Mutating a nanobody against a Succinivibrionaceae protein

The target was a predicted transcriptional regulator from Succinivibrionaceae, or possibly one domain of it: MEGQTFKRIRLALGFTGDELAHELNVSGNYIRLVETNKKPVSELLEYKIMDQLRRRYHSNDPLFTILT

The starting nanobody, numbered sequentially along its chain, was: EVQLLESGGGLVQAGDSLRLSCAASGRTFITVVVGWFRQAPGKEREFVAAIKLRIDKTYYADSVKGRFTISRDNAKNTVYLQMNSLKPEDTAIYYCAAQNMTYDSNTFRTGDFDYWGQGTQVTVSS

In silico complex, binder last:
């Protein structure tokens, strides 16, 4: 997953960077580095954000289809 | 496009409660934030409360914290503003507004909202 895709998912959920960081138990700075491609989106980080997306959007939601 | 319709305004006395409703229709799935704003005569439109629909996180202006509660009904595409312990200074036109997924802060400025209702009058007499 690219950092730009990670950011689009975060904004679609409505989290600020710091709010998502709190939710995922990471630092806000780590989120910024990932979204600017200064650090990779790890497999664990990808799993965590996709879990947020699945819990908050149903699979039939048009926006869920567009993002995935 | 999203259409918003406010209801529930009226004339009440200080200390009374009112519940405002904001019914949304159209392409509501694109909406991430719903907020309430108010405008008193001779003043600029000011932020009252917001809810982030997907994460159910709520935000309030300092002047209404502890008195007002924003909530939603998922089944009805409706957001509510419960207003308790109303004061004459709460007298205003109340507007419902909706924001799509584009903003990365909790400033809730009027320019950040894409869709607006027509407003409902709340008048609180002393």
């Amino acid at each position: 997953m690219e950092g730009q895709t990670f950011k689009r998912i975060r904004l679609a959920l409505g989290f600020t960077g710091d709010e998502l960081a709190h939710e995922l138990n990471v630092s806000g700075n780590y989120i910024r580095l990932v979204e600017t491609n200064k650090k990779p989106v790890s497999e664990l980080l990808e799993y965590k954000i996709m879990d947020q997306l699945r819990r908050r959007y149903h699979s039939n939601d048009p926006l869920f289809t567009i993002l995935t | 496009e999203v259409q918003l319709l406010e209801s529930g305004g009226g004339l009440v006395q200080a200390g009374d409660s009112l519940r405002l409703s904001c019914a949304a229709s159209g392409r509501t799935f694109i909406t991430v934030v719903v907020g309430w704003f108010r405008q008193a005569p001779g003043k600029e439109r000011e932020f009252v409360a917001a809810i982030k629909l997907r994460i159910d996180k709520t935000y309030y202006a300092d002047s209404v914290k502890g008195r007002f509660t924003i909530s939603r009904d998922n089944a009805k595409n409706t957001v509510y503003l419960q207003m308790n312990s109303l004061k004459p200074e709460d007298t205003a036109i109340y507007y419902c507004a909706a924001q799509n997924m584009t903003y990365d802060s909790n400033t809730f400025r009027t320019g950040d909202f894409d869709y607006w209702g027509q407003g409902t009058q709340v008048t609180v007499s002393s």

Every structure, gain, loss and neutral result described here was computed, not measured.

The first variant, Ile55→Glu in the nanobody's CDR2, was predicted to be highly deleterious. Ile55 had rested against target Phe15 and Arg56, whereas the glutamate variant could not be placed reliably on the target. A negative charge probably suited this partly hydrophobic spot poorly, even with an arginine nearby. The starting design remained the template, the best design so far.

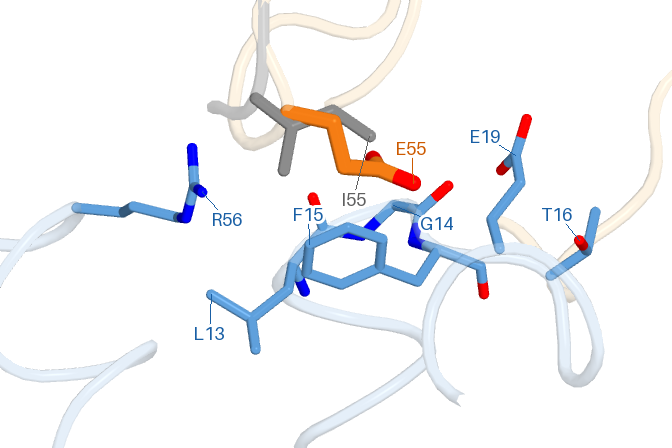
Ile55→Glu laid onto the earlier pose near target Phe15 and Arg56, with the old side chain gray, the new one orange and target residues blue. Throughout, dashed lines are the polar contacts of just the one model drawn; some don't hold up in repeat predictions, and the text doesn't count them.

Phe29→Leu in CDR1 was predicted to be neutral. The phenylalanine had lain against target Pro62. After a shift in pose, the leucine and its neighbor Ile30 both met target Ile66 instead. One hydrophobic contact seemed to substitute for another, and the template kept Phe29.

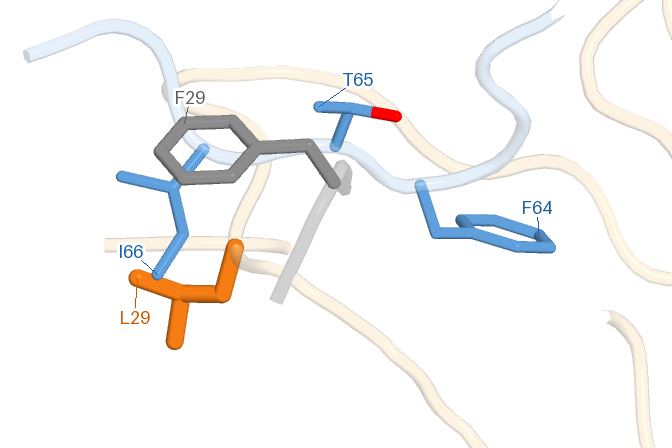
Phe29→Leu near target Phe64, Thr65 and Ile66, with the old binder laid onto the new pose.

With Tyr59→Pro in CDR2, predicted binding was improved. The tyrosine's hydrogen bond to target Glu19 disappeared, and proline made no lasting contact. Elsewhere, binder Asp104 gained a hydrogen bond to the backbone of target Gly17, while binder Lys52 stopped packing against Gly14. These exchanges did not clearly explain the gain. Pro59 entered the template.

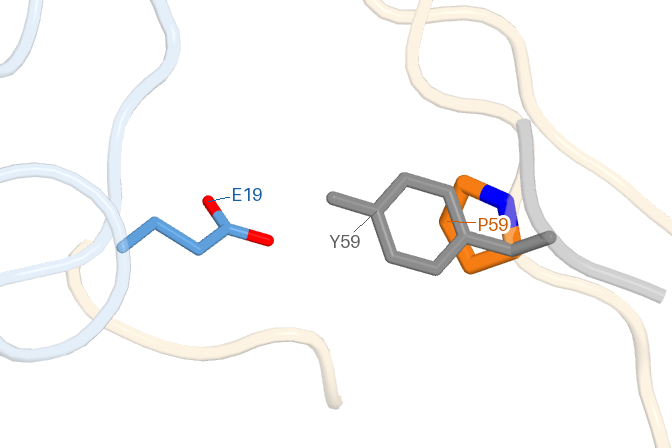
Tyr59→Pro beside target Glu19.

Asn106→Lys in CDR3 was expected to reduce affinity. Asparagine had hydrogen-bonded to target Glu19, while the longer, positive lysine formed a salt bridge with Asp18. The pose moved, and binder Arg54 lost its hydrogen bond to the backbone of target Arg56. The new charge pair apparently did not make up for these losses, and Asn106 stayed.

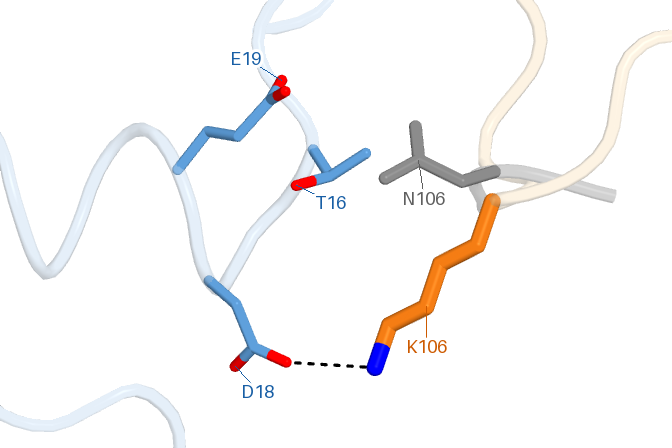
Asn106→Lys near target Thr16, Asp18 and Glu19.

Thr102→Phe, also in CDR3, was predicted to be beneficial. Threonine had touched target Leu11 and Gly14, with a backbone-to-backbone hydrogen bond to Leu11. Phenylalanine kept all of this and also reached Phe15 and Thr16, suggesting that the broad ring covered the loop more fully. As the pose adjusted, binder Asn77 met target Leu63 and Asp104 met Leu11, although a few contacts were lost, including the Asp104 bond to Gly17. Phe102 was carried forward.

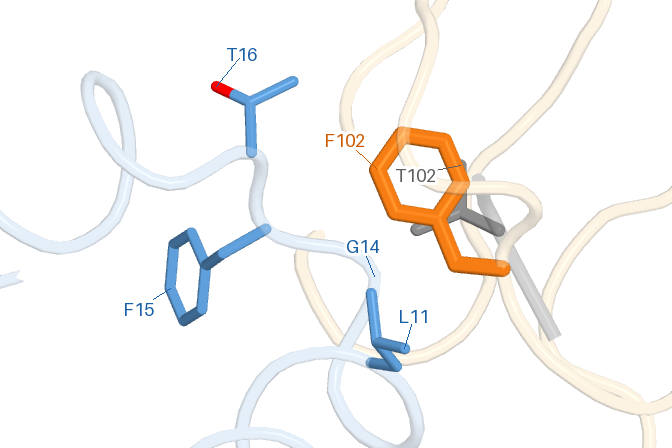
Thr102→Phe against target Leu11, Gly14, Phe15 and Thr16.

The variant with Thr31→Leu in CDR1 ranked worse. Thr31 had nestled against target Phe64, their backbones joined by a hydrogen bond, and leucine held neither contact. Binder Val32, Asn77 and Met101 also lost packing, though Ile55 and Lys57 gained some. The larger side chain may have prevented the close approach that backbone pairing requires. The template was unchanged.

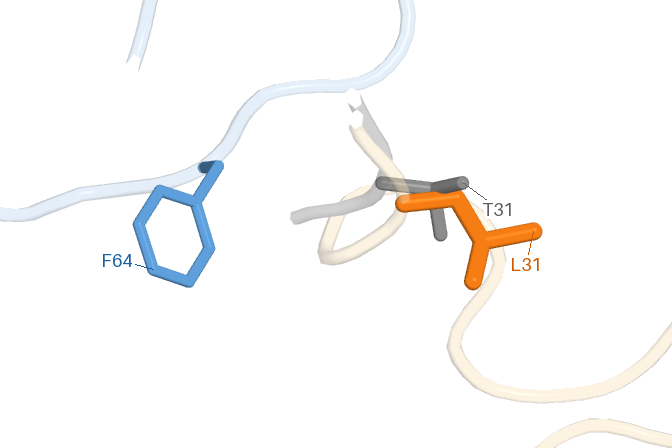
Thr31→Leu beside target Phe64.

Phe29→Leu, Phe102→Tyr and Asp104→Trp together were predicted to be severely damaging. No dependable pose emerged. In the template, Phe29 had by then settled against target Phe64 and Thr65, Phe102 covered Leu11 and the loop beyond it, and Asp104 formed a salt bridge with Arg10. Tryptophan could not supply that charge, but the effects of the three mutations could not be separated. None was kept.

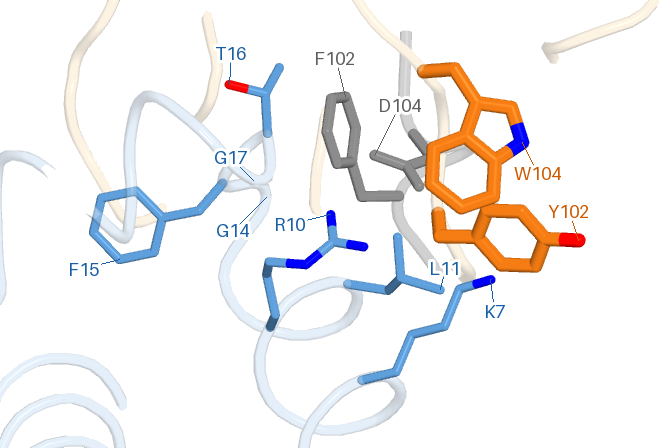
Asp104→Trp and Phe102→Tyr near target Arg10, Leu11 and Phe15.

The combination of Ile30→Val, Leu53→Arg and Asp104→Ile ranked far worse, with no trustworthy model of the complex. Ile30 had touched target Ile66, and Leu53 in CDR2 had touched Phe64. The variant shortened one hydrophobic side chain, charged another and removed the acidic partner of target Arg10. Any of these could have contributed, and all were dropped.

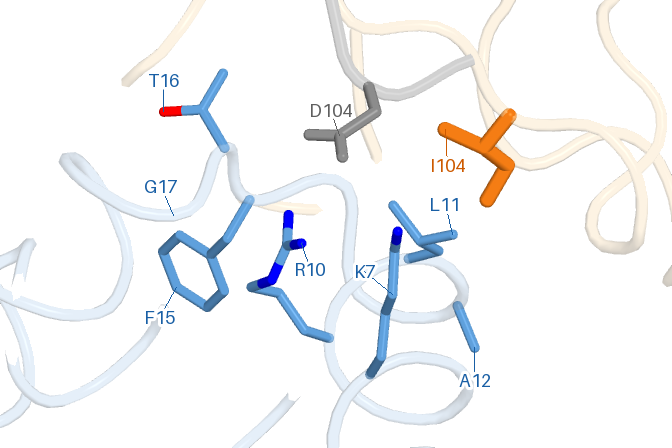
Asp104→Ile laid onto the earlier pose near target Lys7, Arg10 and Leu11.

Asp104→Glu alone was expected to reduce affinity sharply. Glutamate kept the salt bridge with target Arg10 and the packing on Leu11, and even added a salt bridge with Lys7. The only loss was the hydrogen bond from binder Asn106 to target Glu19, which hardly accounted for so large a drop. Perhaps the extra methylene disturbed the fit of CDR3. Charge alone did not seem sufficient, and the template retained aspartate.

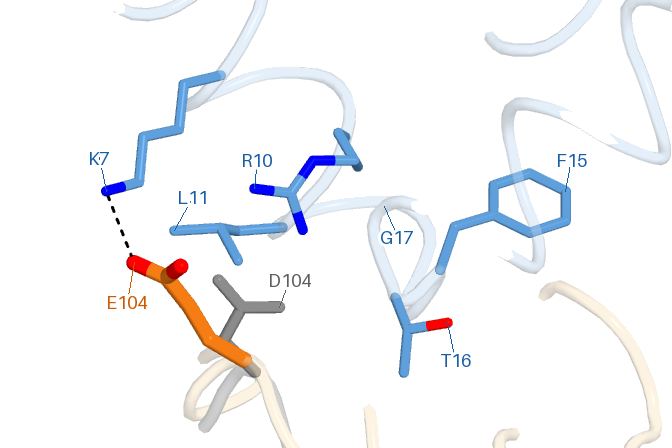
Asp104→Glu near target Lys7, Arg10 and Leu11.

Predicted binding was essentially unchanged by Phe29→Met. Phenylalanine had packed against target Phe64 and shared a backbone hydrogen bond with Thr65, whereas methionine only grazed Thr65. New contacts from binder Asn74 to target Asp61 and from binder Val79 to Phe64 may have compensated. Position 29 again looked forgiving, but the mutation was not adopted.

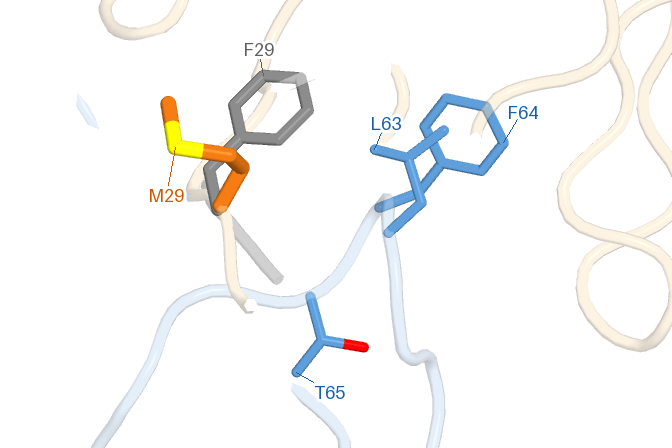
Phe29→Met near target Leu63, Phe64 and Thr65.

A variant carrying Thr28→Val and Val34→Phe in CDR1, plus Phe102→Val, was predicted to be strongly deleterious. Thr28 had touched target Thr65, Val34 had touched Phe64, and Phe102 had spanned Leu11 and Gly14 to Thr16. None of the replacements kept a stable contact. The pose shifted, also costing binder Asn77 its packing and Asn106 its hydrogen bond. With two patches disturbed at once, no single mutation could be blamed, and the template stood.

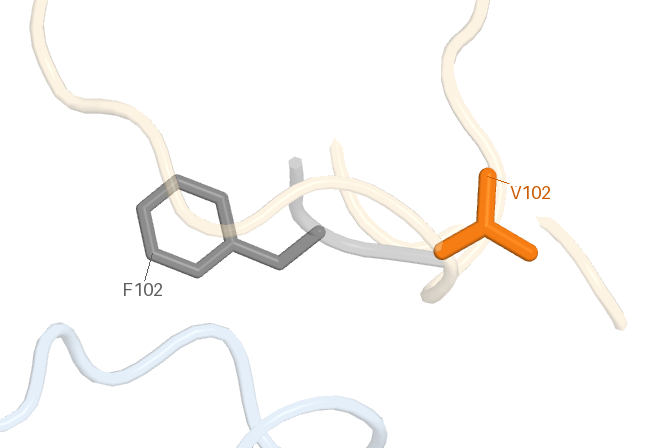
Phe102→Val with the old binder laid onto the new pose and no target residue close enough to draw.

Pro59→Tyr, combined with Met101→Ile and Tyr103→Arg in CDR3, was predicted to be advantageous. The restored tyrosine again hydrogen-bonded to target Glu19, and binder Lys52 regained its packing on Gly14. Ile101 gave up methionine's contacts with target Leu11 and Ala12, while position 103 had no persistent contact before or after. Binder Arg54 lost its salt bridge with Asp61, and Phe102 its backbone bond to Leu11. The contacts left the gain unexplained, especially as removing Tyr59 had helped earlier. All three mutations joined the template.

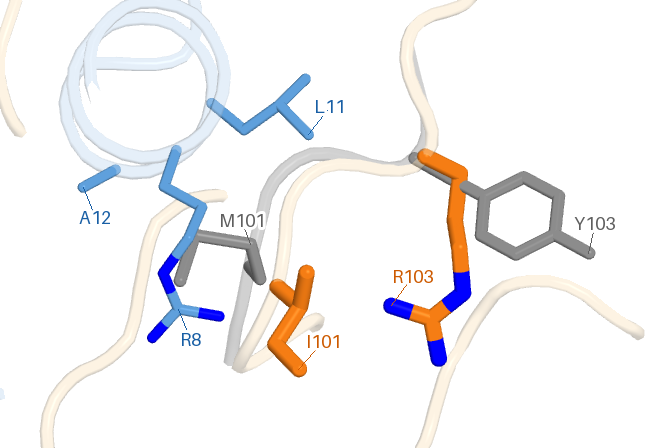
Met101→Ile and Tyr103→Arg near target Arg8, Leu11 and Ala12.

With Val34→Trp, Phe102→Gly and Asp104→Phe, predicted binding was greatly reduced, and no convincing pose was found. A bulky ring replaced the small valine beside target Phe64, glycine removed the ring lying over Gly14 to Thr16, and target Arg10 lost its acidic partner. Each was a plausible cause, and the variant was discarded.

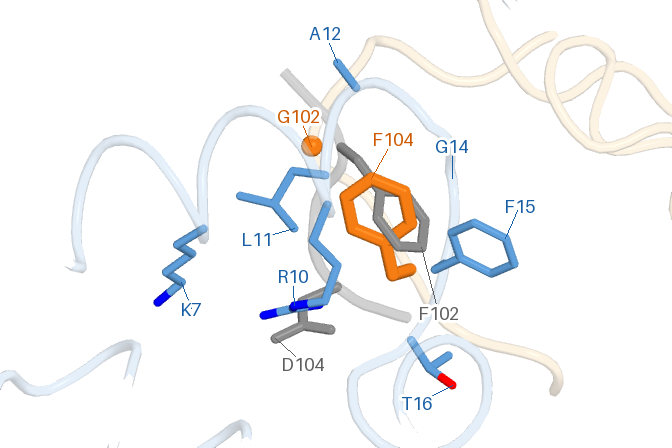
Asp104→Phe and Phe102→Gly near target Arg10, Leu11, Gly14 and Phe15.

Arg27→Tyr in CDR1 was predicted to be tolerated, ranking about level with the template. Arginine had made no regular contact, and tyrosine merely brushed target Pro62. Binder Arg54 recovered its salt bridge with Asp61, while Leu53 lost its packing on Leu63 and Phe64, changes that may have offset each other. Arg27 was left in place.

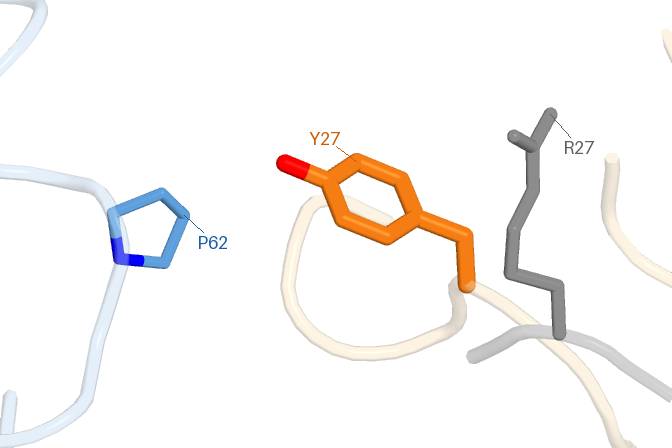
Arg27→Tyr near target Pro62, with the old binder laid onto the new pose.

Lys57→Arg in CDR2, with Phe102→Asn and Thr107→Ser in CDR3, ranked much worse. Lysine had packed against target Glu19; arginine also reached Phe15 and formed salt bridges with Glu19 and Glu23. Asn102, however, scarcely reached Leu11, and position 107 stayed out of contact. In the shifted pose, binder Leu53 left target Leu63 and Phe64. Lost hydrophobic packing may have outweighed the new charge pairs, though no mutation was isolated. None was retained.

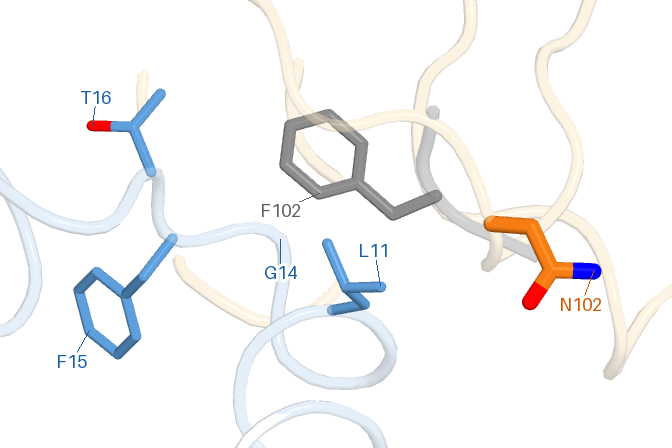
Phe102→Asn near target Leu11, Gly14, Phe15 and Thr16.

Ile55→Trp was predicted to be very damaging. Isoleucine's packing against target Phe15 and Arg56 gave way to a complex that could not be modelled with confidence. Taken with the glutamate result, this suggested a site that needs a hydrophobic side chain of moderate size. The template kept Ile55.

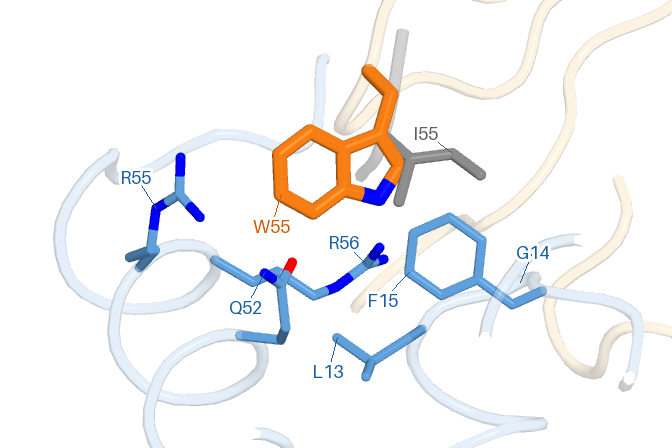
Ile55→Trp near target Leu13, Phe15, Arg55 and Arg56.

The best design was therefore the template carrying Met101→Ile, Thr102→Phe and Tyr103→Arg, with position 59 back at tyrosine. It ranked far better than the start and had a confidently predicted interface.

Its sequence was: EVQLLESGGGLVQAGDSLRLSCAASGRTFITVVVGWFRQAPGKEREFVAAIKLRIDKTYYADSVKGRFTISRDNAKNTVYLQMNSLKPEDTAIYYCAAQNIFRDSNTFRTGDFDYWGQGTQVTVSS

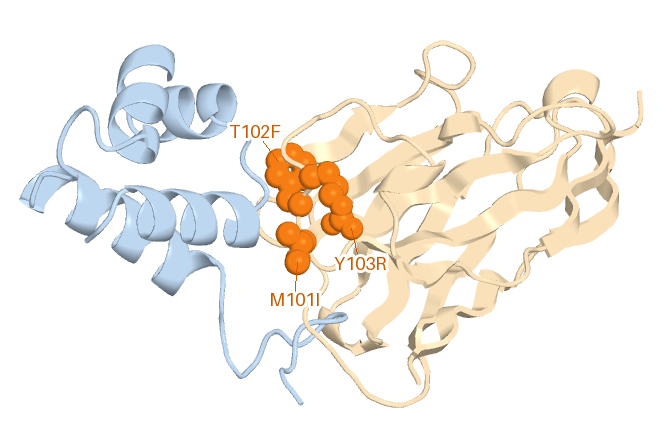
The final complex, with the target pale blue, the binder pale orange and side chains that differ from the start as orange spheres.

For this target, the predictions favored close-fitting hydrophobic contacts bordered by specific polar ones. Binder position 102 did best with phenylalanine spread over target Leu11 and Gly14 to Thr16, and position 55 with isoleucine against Phe15 and Arg56, next to binder Arg54 on target Leu13, Arg56 and Tyr57. Position 104 favored the short, acidic aspartate opposite Arg10. Target Glu19 was met by a positive Lys52 and hydrogen bonds from Asn106 and Tyr59, although the tyrosine was not essential. Target Phe64 was surrounded by binder Ala24, Thr31, Val34, Leu53 and Asn77, with the compact threonine preferred to leucine at 31. Positions 27 and 29 tolerated the substitutions tried singly.

The predictions argued against acidic or bulky residues at 55, lysine at 106 and even glutamate at 104. Shrinking Phe102 or enlarging Val34 also looked risky, though these were tested only in combinations. Extra salt bridges were no guarantee of better predicted binding when they came at the cost of existing contacts.